# Designing a minibinder against an MmcQ/YjbR family protein

A lone histidine sits among acidic and nonpolar side chains on a largely helical patch of the target, an MmcQ/YjbR family DNA-binding protein from Actinomycetes. All structures and binding effects here are computed predictions, with no experimental measurements behind them.

Target sequence: MAERPEVPAALLRRIRTVIDRFPECIEQDAWIGVCWRIRQQTVAHVFGGEDQLFRITFRAEPDEVAAFEHLGPPYFKTDWGSNVVGLVLDRETDWRELRELLTDSYCIQAPMKLAGRLRRPS

Starting binder, 82 residues: VEELALRFLRGGGRMSARSFRRLLRLYRRLMERGAPPDPSPADRAFYRFAADLVAAYERRFPLDREERREAEEIIAWFRRHA

Computed backbone of the complex, before any changes:
């Protein structure tokens, strides 16, 4: 089996520019890759695959999960939970849309008061 | 997909305006890709579900004229392919 590559520092830095604004969200090393959590709830998880590509997972509302699942690549549905969606990252990744997705993931996972402090992108 | 949709419809799901607009963008991308030449029963069921979902939420959110026209175009396309 091919080893999963470690997440490059540049990719982590790019993701942090989005997540740095999430109140009380902490970065943690995971068994593979890096995750961000709020009150022990996972907001995002970035990791390398055996295909040597990187992917990030996030939480989504049920109707969006269905849309992502049918749209298919670069999105994929995980077996990790009913609301966990993944995105394979590449040069065509829309980072504005990813910021919205990560923000919504945080708001799903976080207590209402913390989510309310976060500015909503338009 | 079908189980999540049934729960959402029966439970009176609550989608934000931002999430609804993102959903419209995702469905637009599906339209632009085009329907497969031999859609499966699962594809057709999804198209029907997608049309019904957009129709249900279209009346809930204050969409402007262009957004409403886009939503209606999406509904028609998905119903045609269901």
């Amino acid at each position: 089996m091919a080893e999963r590559p470690e997440v490059p520092a540049a990719l982590l830095r790019r993701i942090r520019t989005v997540i740095d604004r999430f109140p009380e969200c902490i970065e943690q090393d995971a068994w593979i890759g890096v995750c961000w959590r709020i009150r022990q709830q996972t907001v995002a998880h970035v990791f390398g695959g055996e295909d040597q590509l990187f992917r990030i997972t996030f939480r989504a509302e049920p109707d969006e999960v269905a849309a992502f699942e049918h749209l298919g690549p670069p999105y994929f549905k995980t077996d990790w939970g009913s609301n966990v969606v993944g995105l394979v990252l590449d040069r065509e990744t829309d980072w504005r849309e990813l910021r919205e997705l990560l923000t919504d993931s945080y708001c799903i996972q976080a207590p209402m008061k913390l989510a309310g402090r976060l500015r909503r992108p338009s | 997909v079908e189980e999540l949709a049934l729960r959402f419809l029966r439970g009176g799901g609550r989608m934000s305006a931002r999430s609804f607009r993102r959903l419209l963008r995702l469905y637009r991308r599906l339209m632009e890709r085009g329907a497969p030449p031999d859609p499966s029963p699962a594809d057709r069921a999804f198209y029907r579900f997608a049309a019904d979902l957009v129709a249900a939420y279209e009346r809930r959110f204050p969409l402007d004229r262009e957004e409403r026209r886009e939503a209606e175009e999406i509904i028609a396309w998905f119903r045609r392919h269901a």

Initially, the binder's second helix presents Arg18, Arg22, Arg25 and Arg29 to the target's acids, and Leu26 and Leu30 to target Phe68, His70 and Leu71. Binder Phe46, on the third helix, also meets that histidine. Each step makes replacements in the binder and is compared with the best design so far.

## Step 1: Phe15, Asn23 and Met26

Q: Are phenylalanine in place of Met15, asparagine in place of Leu23 and methionine in place of Leu26 neutral as far as binding goes?

A: Yes, the prediction is about neutral. Loop residue 15 leaves target Asp63, which Asn23 now hydrogen-bonds. Met26 keeps target Phe68 and adds Glu64 and Ala67. Gains and losses may cancel, and the starting design stays.

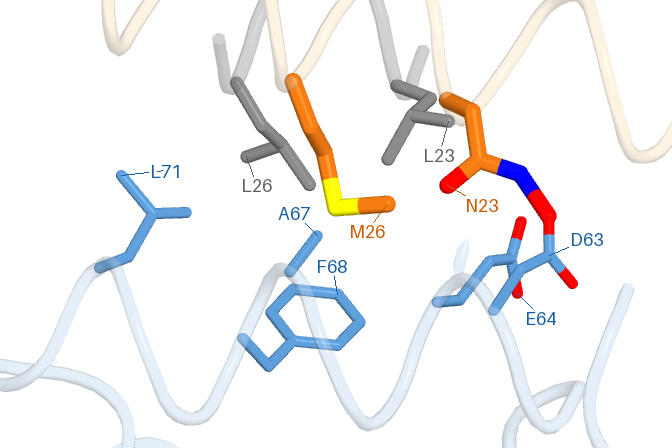
Methionine in place of Leu26 and asparagine in place of Leu23 (old side chains gray, new orange) near target Asp63, Glu64, Ala67, Phe68 and Leu71 (blue). Only one of the repeated predictions is pictured each time, with dashes for its possible hydrogen bonds; the text follows the consensus of the predictions, so the two can differ.

## Step 2: Glu4, Tyr29 and Val53

Q: Is complex formation favored or disfavored by glutamate in place of Leu4, tyrosine in place of Arg29 and valine in place of Leu53?

A: Disfavored, with no reliable complex predicted. Arg29 had lain against target Leu71 and formed a salt bridge with Glu97, which uncharged tyrosine cannot do. The two leucines only grazed the target, but may support the fold. The variant is dropped.

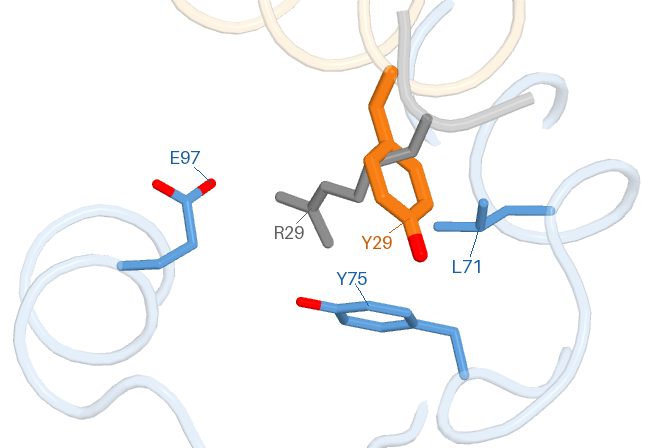
Tyrosine in place of Arg29, near target Leu71, Tyr75 and Glu97.

## Step 3: Ile15, Gln33 and Gly78

Q: Would isoleucine in place of Met15, glutamine in place of Arg33 and glycine in place of Phe78 make a stronger or weaker candidate?

A: Neither; it seems equivalent in the model. Gln33 preserves the hydrogen bond to target Leu71's backbone, which needs no charge. Ile15 only brushes target Asp63, binder Phe49 settles against it, and position 78 makes no lasting contact. Nothing is kept.

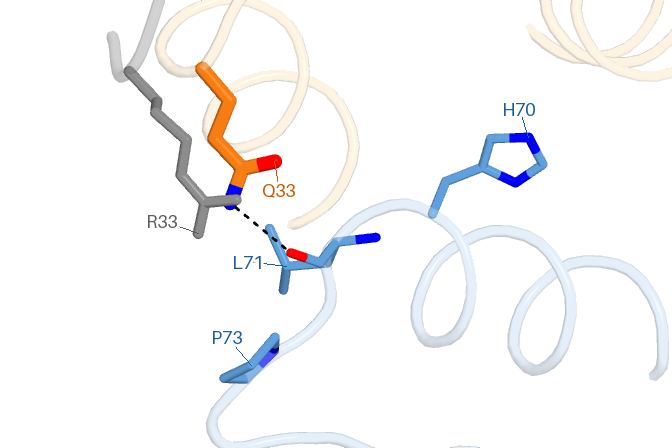
Glutamine in place of Arg33, near target His70, Leu71 and Pro73.

## Step 4: Arg19 and Gln33

Q: How do arginine in place of Ser19 and glutamine in place of Arg33 look for binding?

A: Very promising: predicted binding improves greatly. On the second helix, short Ser19 hardly reached the target. Arg19 rests against target Glu61 and Glu64 and forms salt bridges with Asp63 and Glu64, bringing positive charge to an acidic cluster. Gln33 keeps its backbone bond and also leans on target Leu71.

Since Gln33 appeared in a neutral step, Arg19 is the likelier cause, though it is never tested alone. Both enter the best design so far.

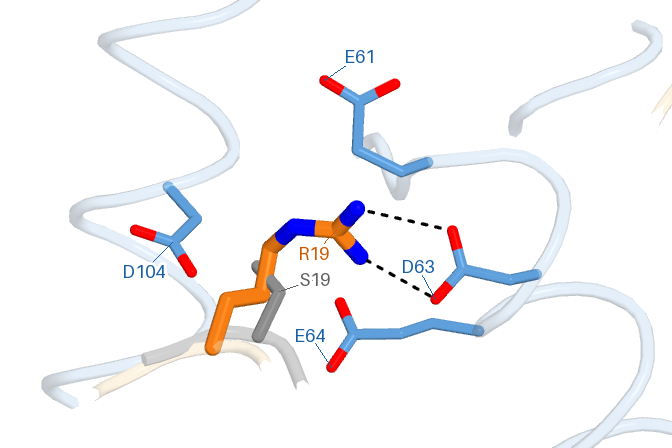
Arginine in place of Ser19, near target Glu61, Asp63, Glu64 and Asp104.

## Step 5: Glu29 and Asn43

Q: Is this binder improved by glutamate in place of Arg29 and asparagine in place of Asp43?

A: It appears not; predicted binding worsens sharply. Glu29 gives up the salt bridge to target Glu97 and probably repels that acid. Asn43, on the third helix, gains a hydrogen bond to target His70, yet the pair is discarded.

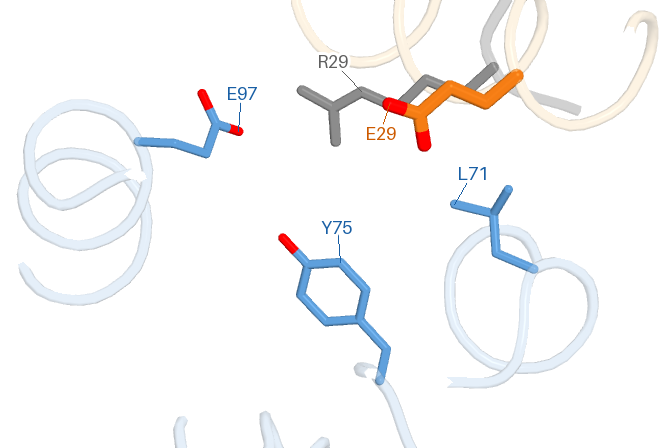
Glutamate in place of Arg29, near target Leu71, Tyr75 and Glu97.

## Step 6: Thr18 and Leu46

Q: Does binding get worse or better with threonine in place of Arg18 and leucine in place of Phe46?

A: Much worse, most likely, according to the model. Thr18 trades a salt bridge with target Asp104 for contact with Glu100. Phe46 covered target Ala66, Ala67 and His70, whereas smaller leucine misses Ala67. Either loss could matter, and neither replacement stays.

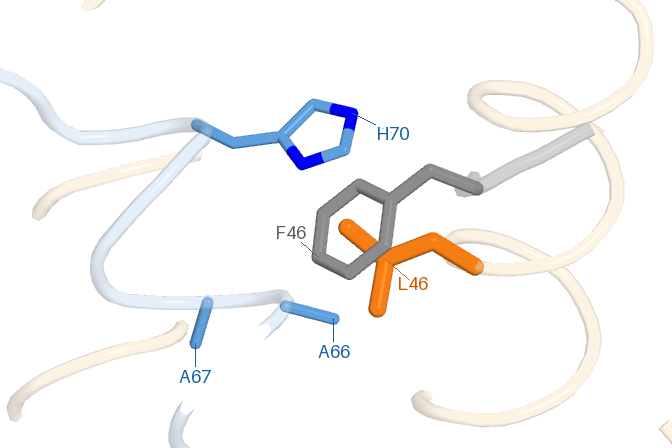
Leucine in place of Phe46, near target Ala66, Ala67 and His70.

## Step 7: Ala6, Asp16 and Leu46

Q: Are alanine in place of Leu6, aspartate in place of Ser16 and leucine in place of Phe46 neutral for binding?

A: No, they are predicted to be very detrimental, and are dropped. Positions 6 and 16 make no steady target contact before or after, while Leu46 retains only target His70. Two large setbacks sharing Leu46 suggest that a broad ring covers the target's small alanines better.

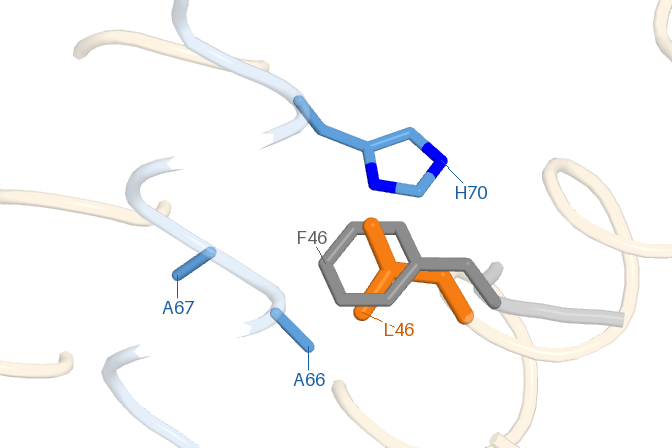
Leucine in place of Phe46, beside target Ala66, Ala67 and His70.

## Step 8: Met23, Tyr25 and His46

Q: Is complex formation favored by methionine in place of Leu23, tyrosine in place of Arg25 and histidine in place of Phe46?

A: It is strongly disfavored in the prediction, which finds no dependable arrangement. Leu23 only skimmed the target, but Arg25 paired with target Glu97 and Glu100. Removing that charge while making ring 46 smaller and more polar may weaken two anchors at once. None is kept.

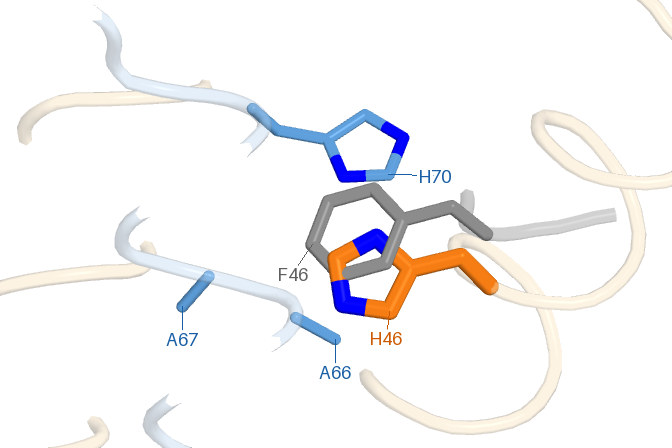
Histidine in place of Phe46, near target Ala66, Ala67 and His70.

## Step 9: Lys7, His13 and His19

Q: Would lysine in place of Arg7, histidine in place of Gly13 and histidine in place of Arg19 give a stronger or weaker candidate?

A: Weaker, the model suggests, so it is set aside. Lys7 loses a glancing contact with target Pro62 and His13 gains one. His19 still touches target Glu61 and Glu64, but a hydrogen bond to Asp63 replaces the salt bridges. Histidine is mostly uncharged, which plausibly explains the decline.

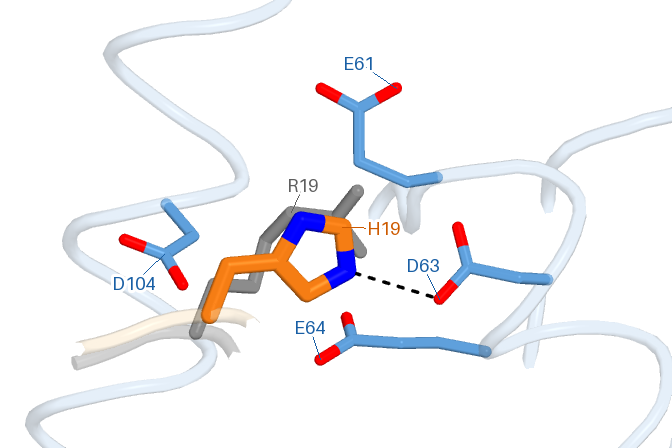
Histidine in place of Arg19, near target Glu61, Asp63, Glu64 and Asp104.

## Step 10: Glu8, Asn26 and Gly29

Q: How do glutamate in place of Phe8, asparagine in place of Leu26 and glycine in place of Arg29 look?

A: Very poor; predicted binding deteriorates badly. First-helix residue 8 leaves target Asp63. Leu26 spanned the nonpolar patch of target Ala67, Phe68 and Leu71, but polar Asn26 holds only Leu71. Gly29 loses the bridge to target Glu97 and may loosen its helix. All are discarded.

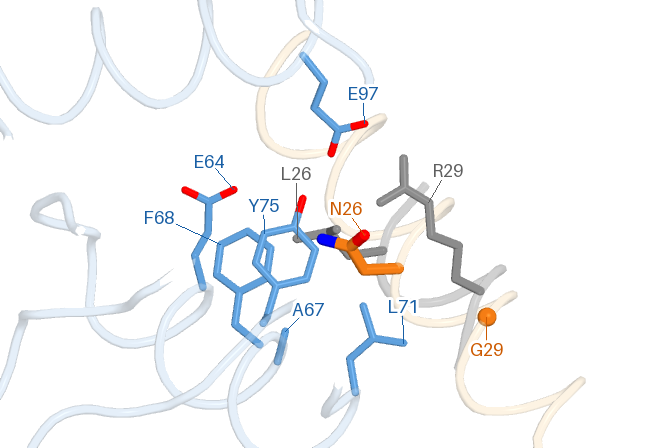
Asparagine in place of Leu26 and glycine in place of Arg29, near target Ala67, Phe68, Leu71 and Glu97.

## Step 11: Tyr26, Ala27 and Lys33

Q: Is the binder improved by tyrosine in place of Leu26, alanine in place of Tyr27 and lysine in place of Gln33?

A: Apparently not; modelled binding worsens, and the variant is dropped. Tyr26 reaches farther, touching target Tyr75 and hydrogen-bonding Glu97, while Lys33 bonds to the backbone of target His70 and Leu71. However, positions 26 and 27 both lose target Ala67, and binder Arg25 loses its bridge to Glu97. The bulky ring may disturb its neighbors.

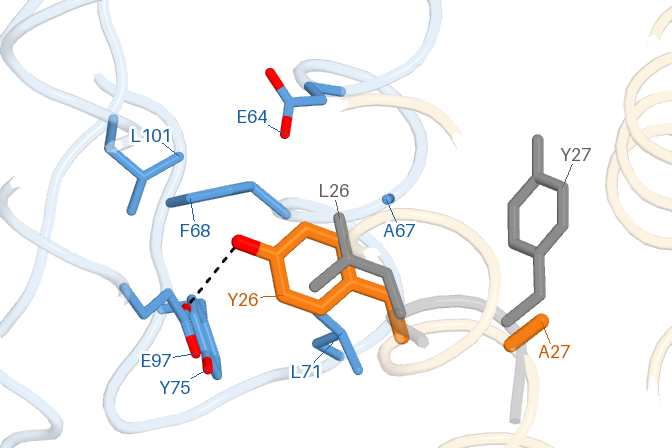
Tyrosine in place of Leu26 and alanine in place of Tyr27, near target Ala67, Phe68, Tyr75 and Glu97.

## Step 12: Gln4 and His22

Q: Can you tell me whether binding gets worse or better with glutamine in place of Leu4 and histidine in place of Arg22?

A: Far worse, by the computed result. Arg22 bridged target Glu64, Glu100 and Asp104. His22 stays against target Leu101 and hydrogen-bonds Glu97, but forms none of those bridges, which is probably the main cost. Gln4 also leaves target Pro62. Neither is kept.

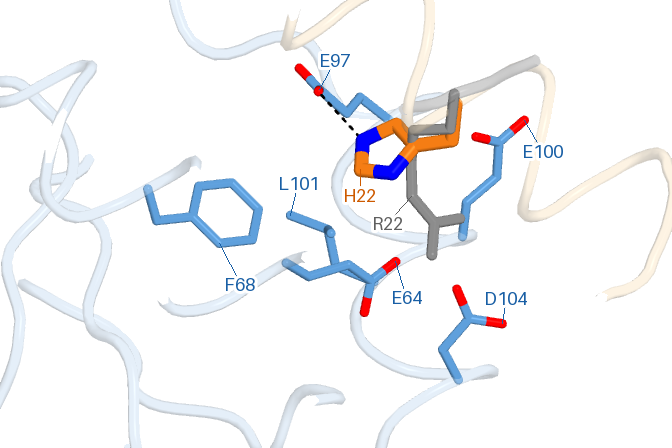
Histidine in place of Arg22, near target Glu64, Glu97, Glu100, Leu101 and Asp104.

## Step 13: Ala7, Gln18 and Ile30

Q: Are alanine in place of Arg7, glutamine in place of Arg18 and isoleucine in place of Leu30 neutral for binding?

A: Yes, roughly neutral as modelled, so the best design so far stands. Ala7 still grazes target Pro62, and Ile30 adds target Ala67 to His70 and Leu71. Gln18 rests on target Glu100, giving up both the Asp104 salt bridge and an uncomfortable closeness to positive Arg119. Those effects may offset each other.

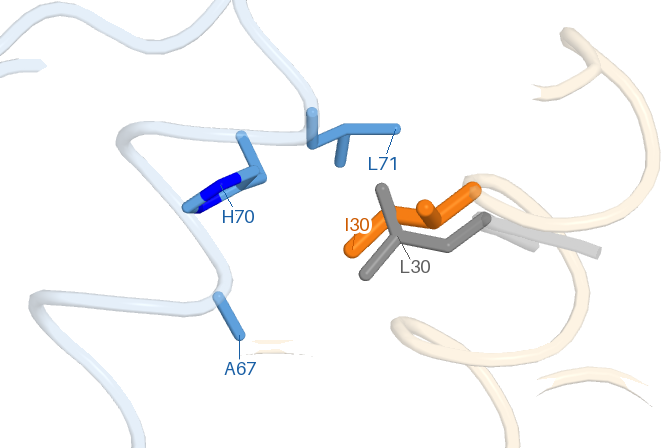
Isoleucine in place of Leu30, near target Ala67, His70 and Leu71.

## Step 14: Ser8, Val18 and Glu43

Q: Is complex formation favored or disfavored by serine in place of Phe8, valine in place of Arg18 and glutamate in place of Asp43?

A: The prediction disfavors it, and the variant is dropped. Val18 rests on target Glu100 as glutamine did, and position 43 still only brushes target His70. Ser8 loses target Asp63, so the missing ring is one suspect; valine's weak preference for helices is another.

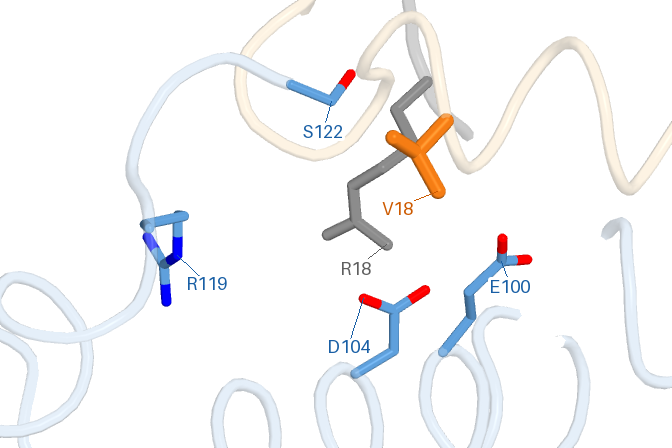
Valine in place of Arg18, near target Glu100, Asp104 and Arg119.

## Step 15: Gln22, Gln42 and Tyr46

Q: Would glutamine in place of Arg22, glutamine in place of Ala42 and tyrosine in place of Phe46 make a stronger or weaker candidate?

A: Much weaker, it seems, with no trustworthy complex predicted. Ala42 hardly touched target His70, but the other two positions were well engaged. Gln22 lacks the charge for the target's acids, and Tyr46 adds a hydroxyl to a ring that lay against alanines. Their effects cannot be separated, and none stays.

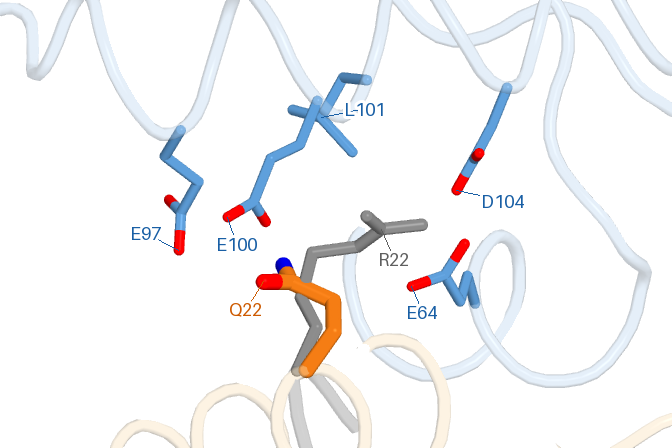
Glutamine in place of Arg22, laid onto the earlier design's pose, near target Glu64, Glu100 and Asp104.

## Step 16: Glu22 and Ile26

Q: How do glutamate in place of Arg22 and isoleucine in place of Leu26 look for binding?

A: Very poor; predicted binding falls steeply and no convincing pose emerges. Ile26 remains nonpolar, whereas Glu22 would put negative charge where arginine joined target Glu64, Glu100 and Asp104. Repulsion is the likelier explanation, and both are discarded.

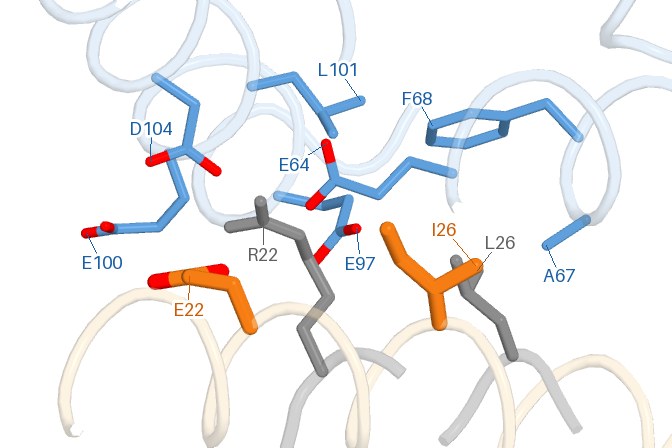
Glutamate in place of Arg22 and isoleucine in place of Leu26, near target Glu64, Phe68, Glu100 and Asp104.

## Step 17: Gln18, Val26 and Gln43

Q: Is this binder improved by glutamine in place of Arg18, valine in place of Leu26 and glutamine in place of Asp43?

A: It appears so; predicted binding improves. Gln18 again rests on target Glu100, clear of Arg119. Compact Val26 keeps target Ala67, Phe68 and Leu71. Gln43 hydrogen-bonds target His70, which aspartate only grazed, and removes a negative charge facing an acidic partner. Binder Arg19 loses its bridge to target Glu64. No single replacement can be credited, and all three carry forward.

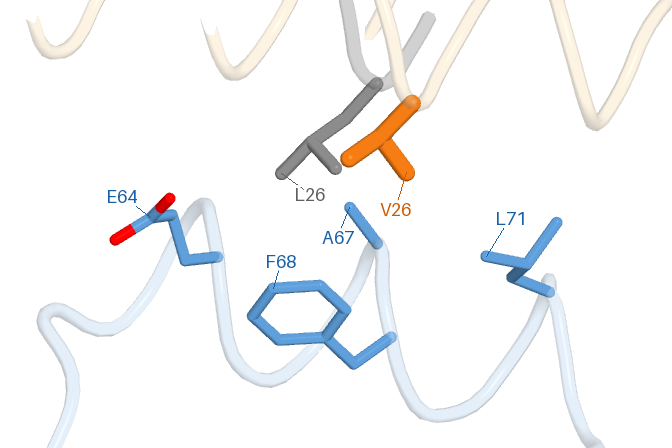
Valine in place of Leu26, near target Glu64, Ala67, Phe68 and Leu71.

## Step 18: Glu17, Phe27 and Ser82

Q: Does binding get worse or better with glutamate in place of Ala17, phenylalanine in place of Tyr27 and serine in place of Ala82?

A: Better, most likely, by the prediction, and all three are kept. Positions 17 and 82 have no steady target contact, and Phe27 skims target Ala67 as tyrosine did. Binder Leu23 gains target Asp63, while binder Arg29 loses its bridge to Glu97. These contacts do not explain the improvement.

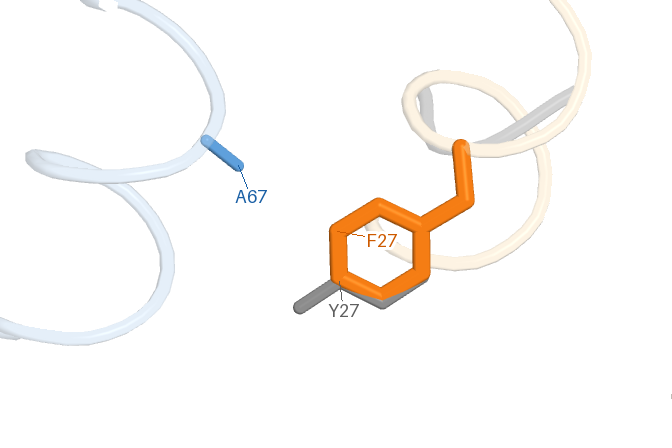
Phenylalanine in place of Tyr27, near target Ala67.

## The resulting design

The best design overall combines steps 4, 17 and 18. It is predicted to bind far better than the start, with a confidently modelled interface.

Final binder: VEELALRFLRGGGRMSEQRFRRLLRVFRRLMEQGAPPDPSPAQRAFYRFAADLVAAYERRFPLDREERREAEEIIAWFRRHS

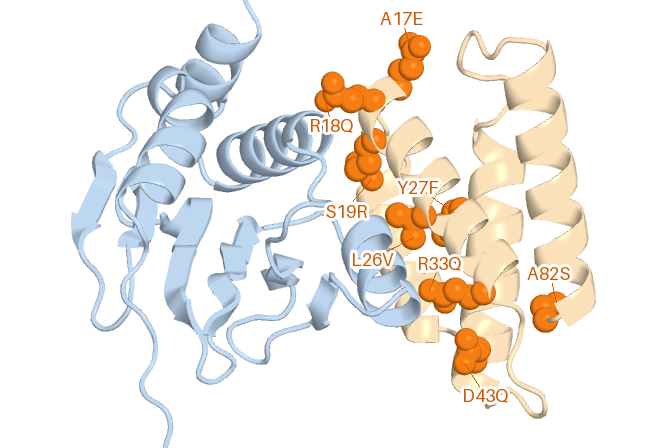
The whole final complex, target pale blue and binder pale orange, with side chains that differ from the start as orange spheres.

## What this target wants

The predictions favor long, positive side chains on the binder's second helix: Arg22 among target Glu64, Glu100 and Asp104, Arg25 beside Glu97 and Glu100, and Arg19 at Asp63. Arg29 also seems worth keeping, although it ends up lying on target Leu71 without its salt bridge. At position 18, near target Arg119, neutral glutamine serves.

They also favor modest nonpolar side chains at binder positions 26 and 30, over target Ala67, Phe68, His70 and Leu71, and phenylalanine at 46, across Ala66, Ala67 and His70. Position 33 suits a hydrogen-bond donor for target Leu71's backbone.

Because replacements came in groups, the warnings are inferences: avoid acids at binder positions 22 and 29, loss of charge at 19, 22 or 25, asparagine or tyrosine at 26, and giving up Phe8 or Phe46.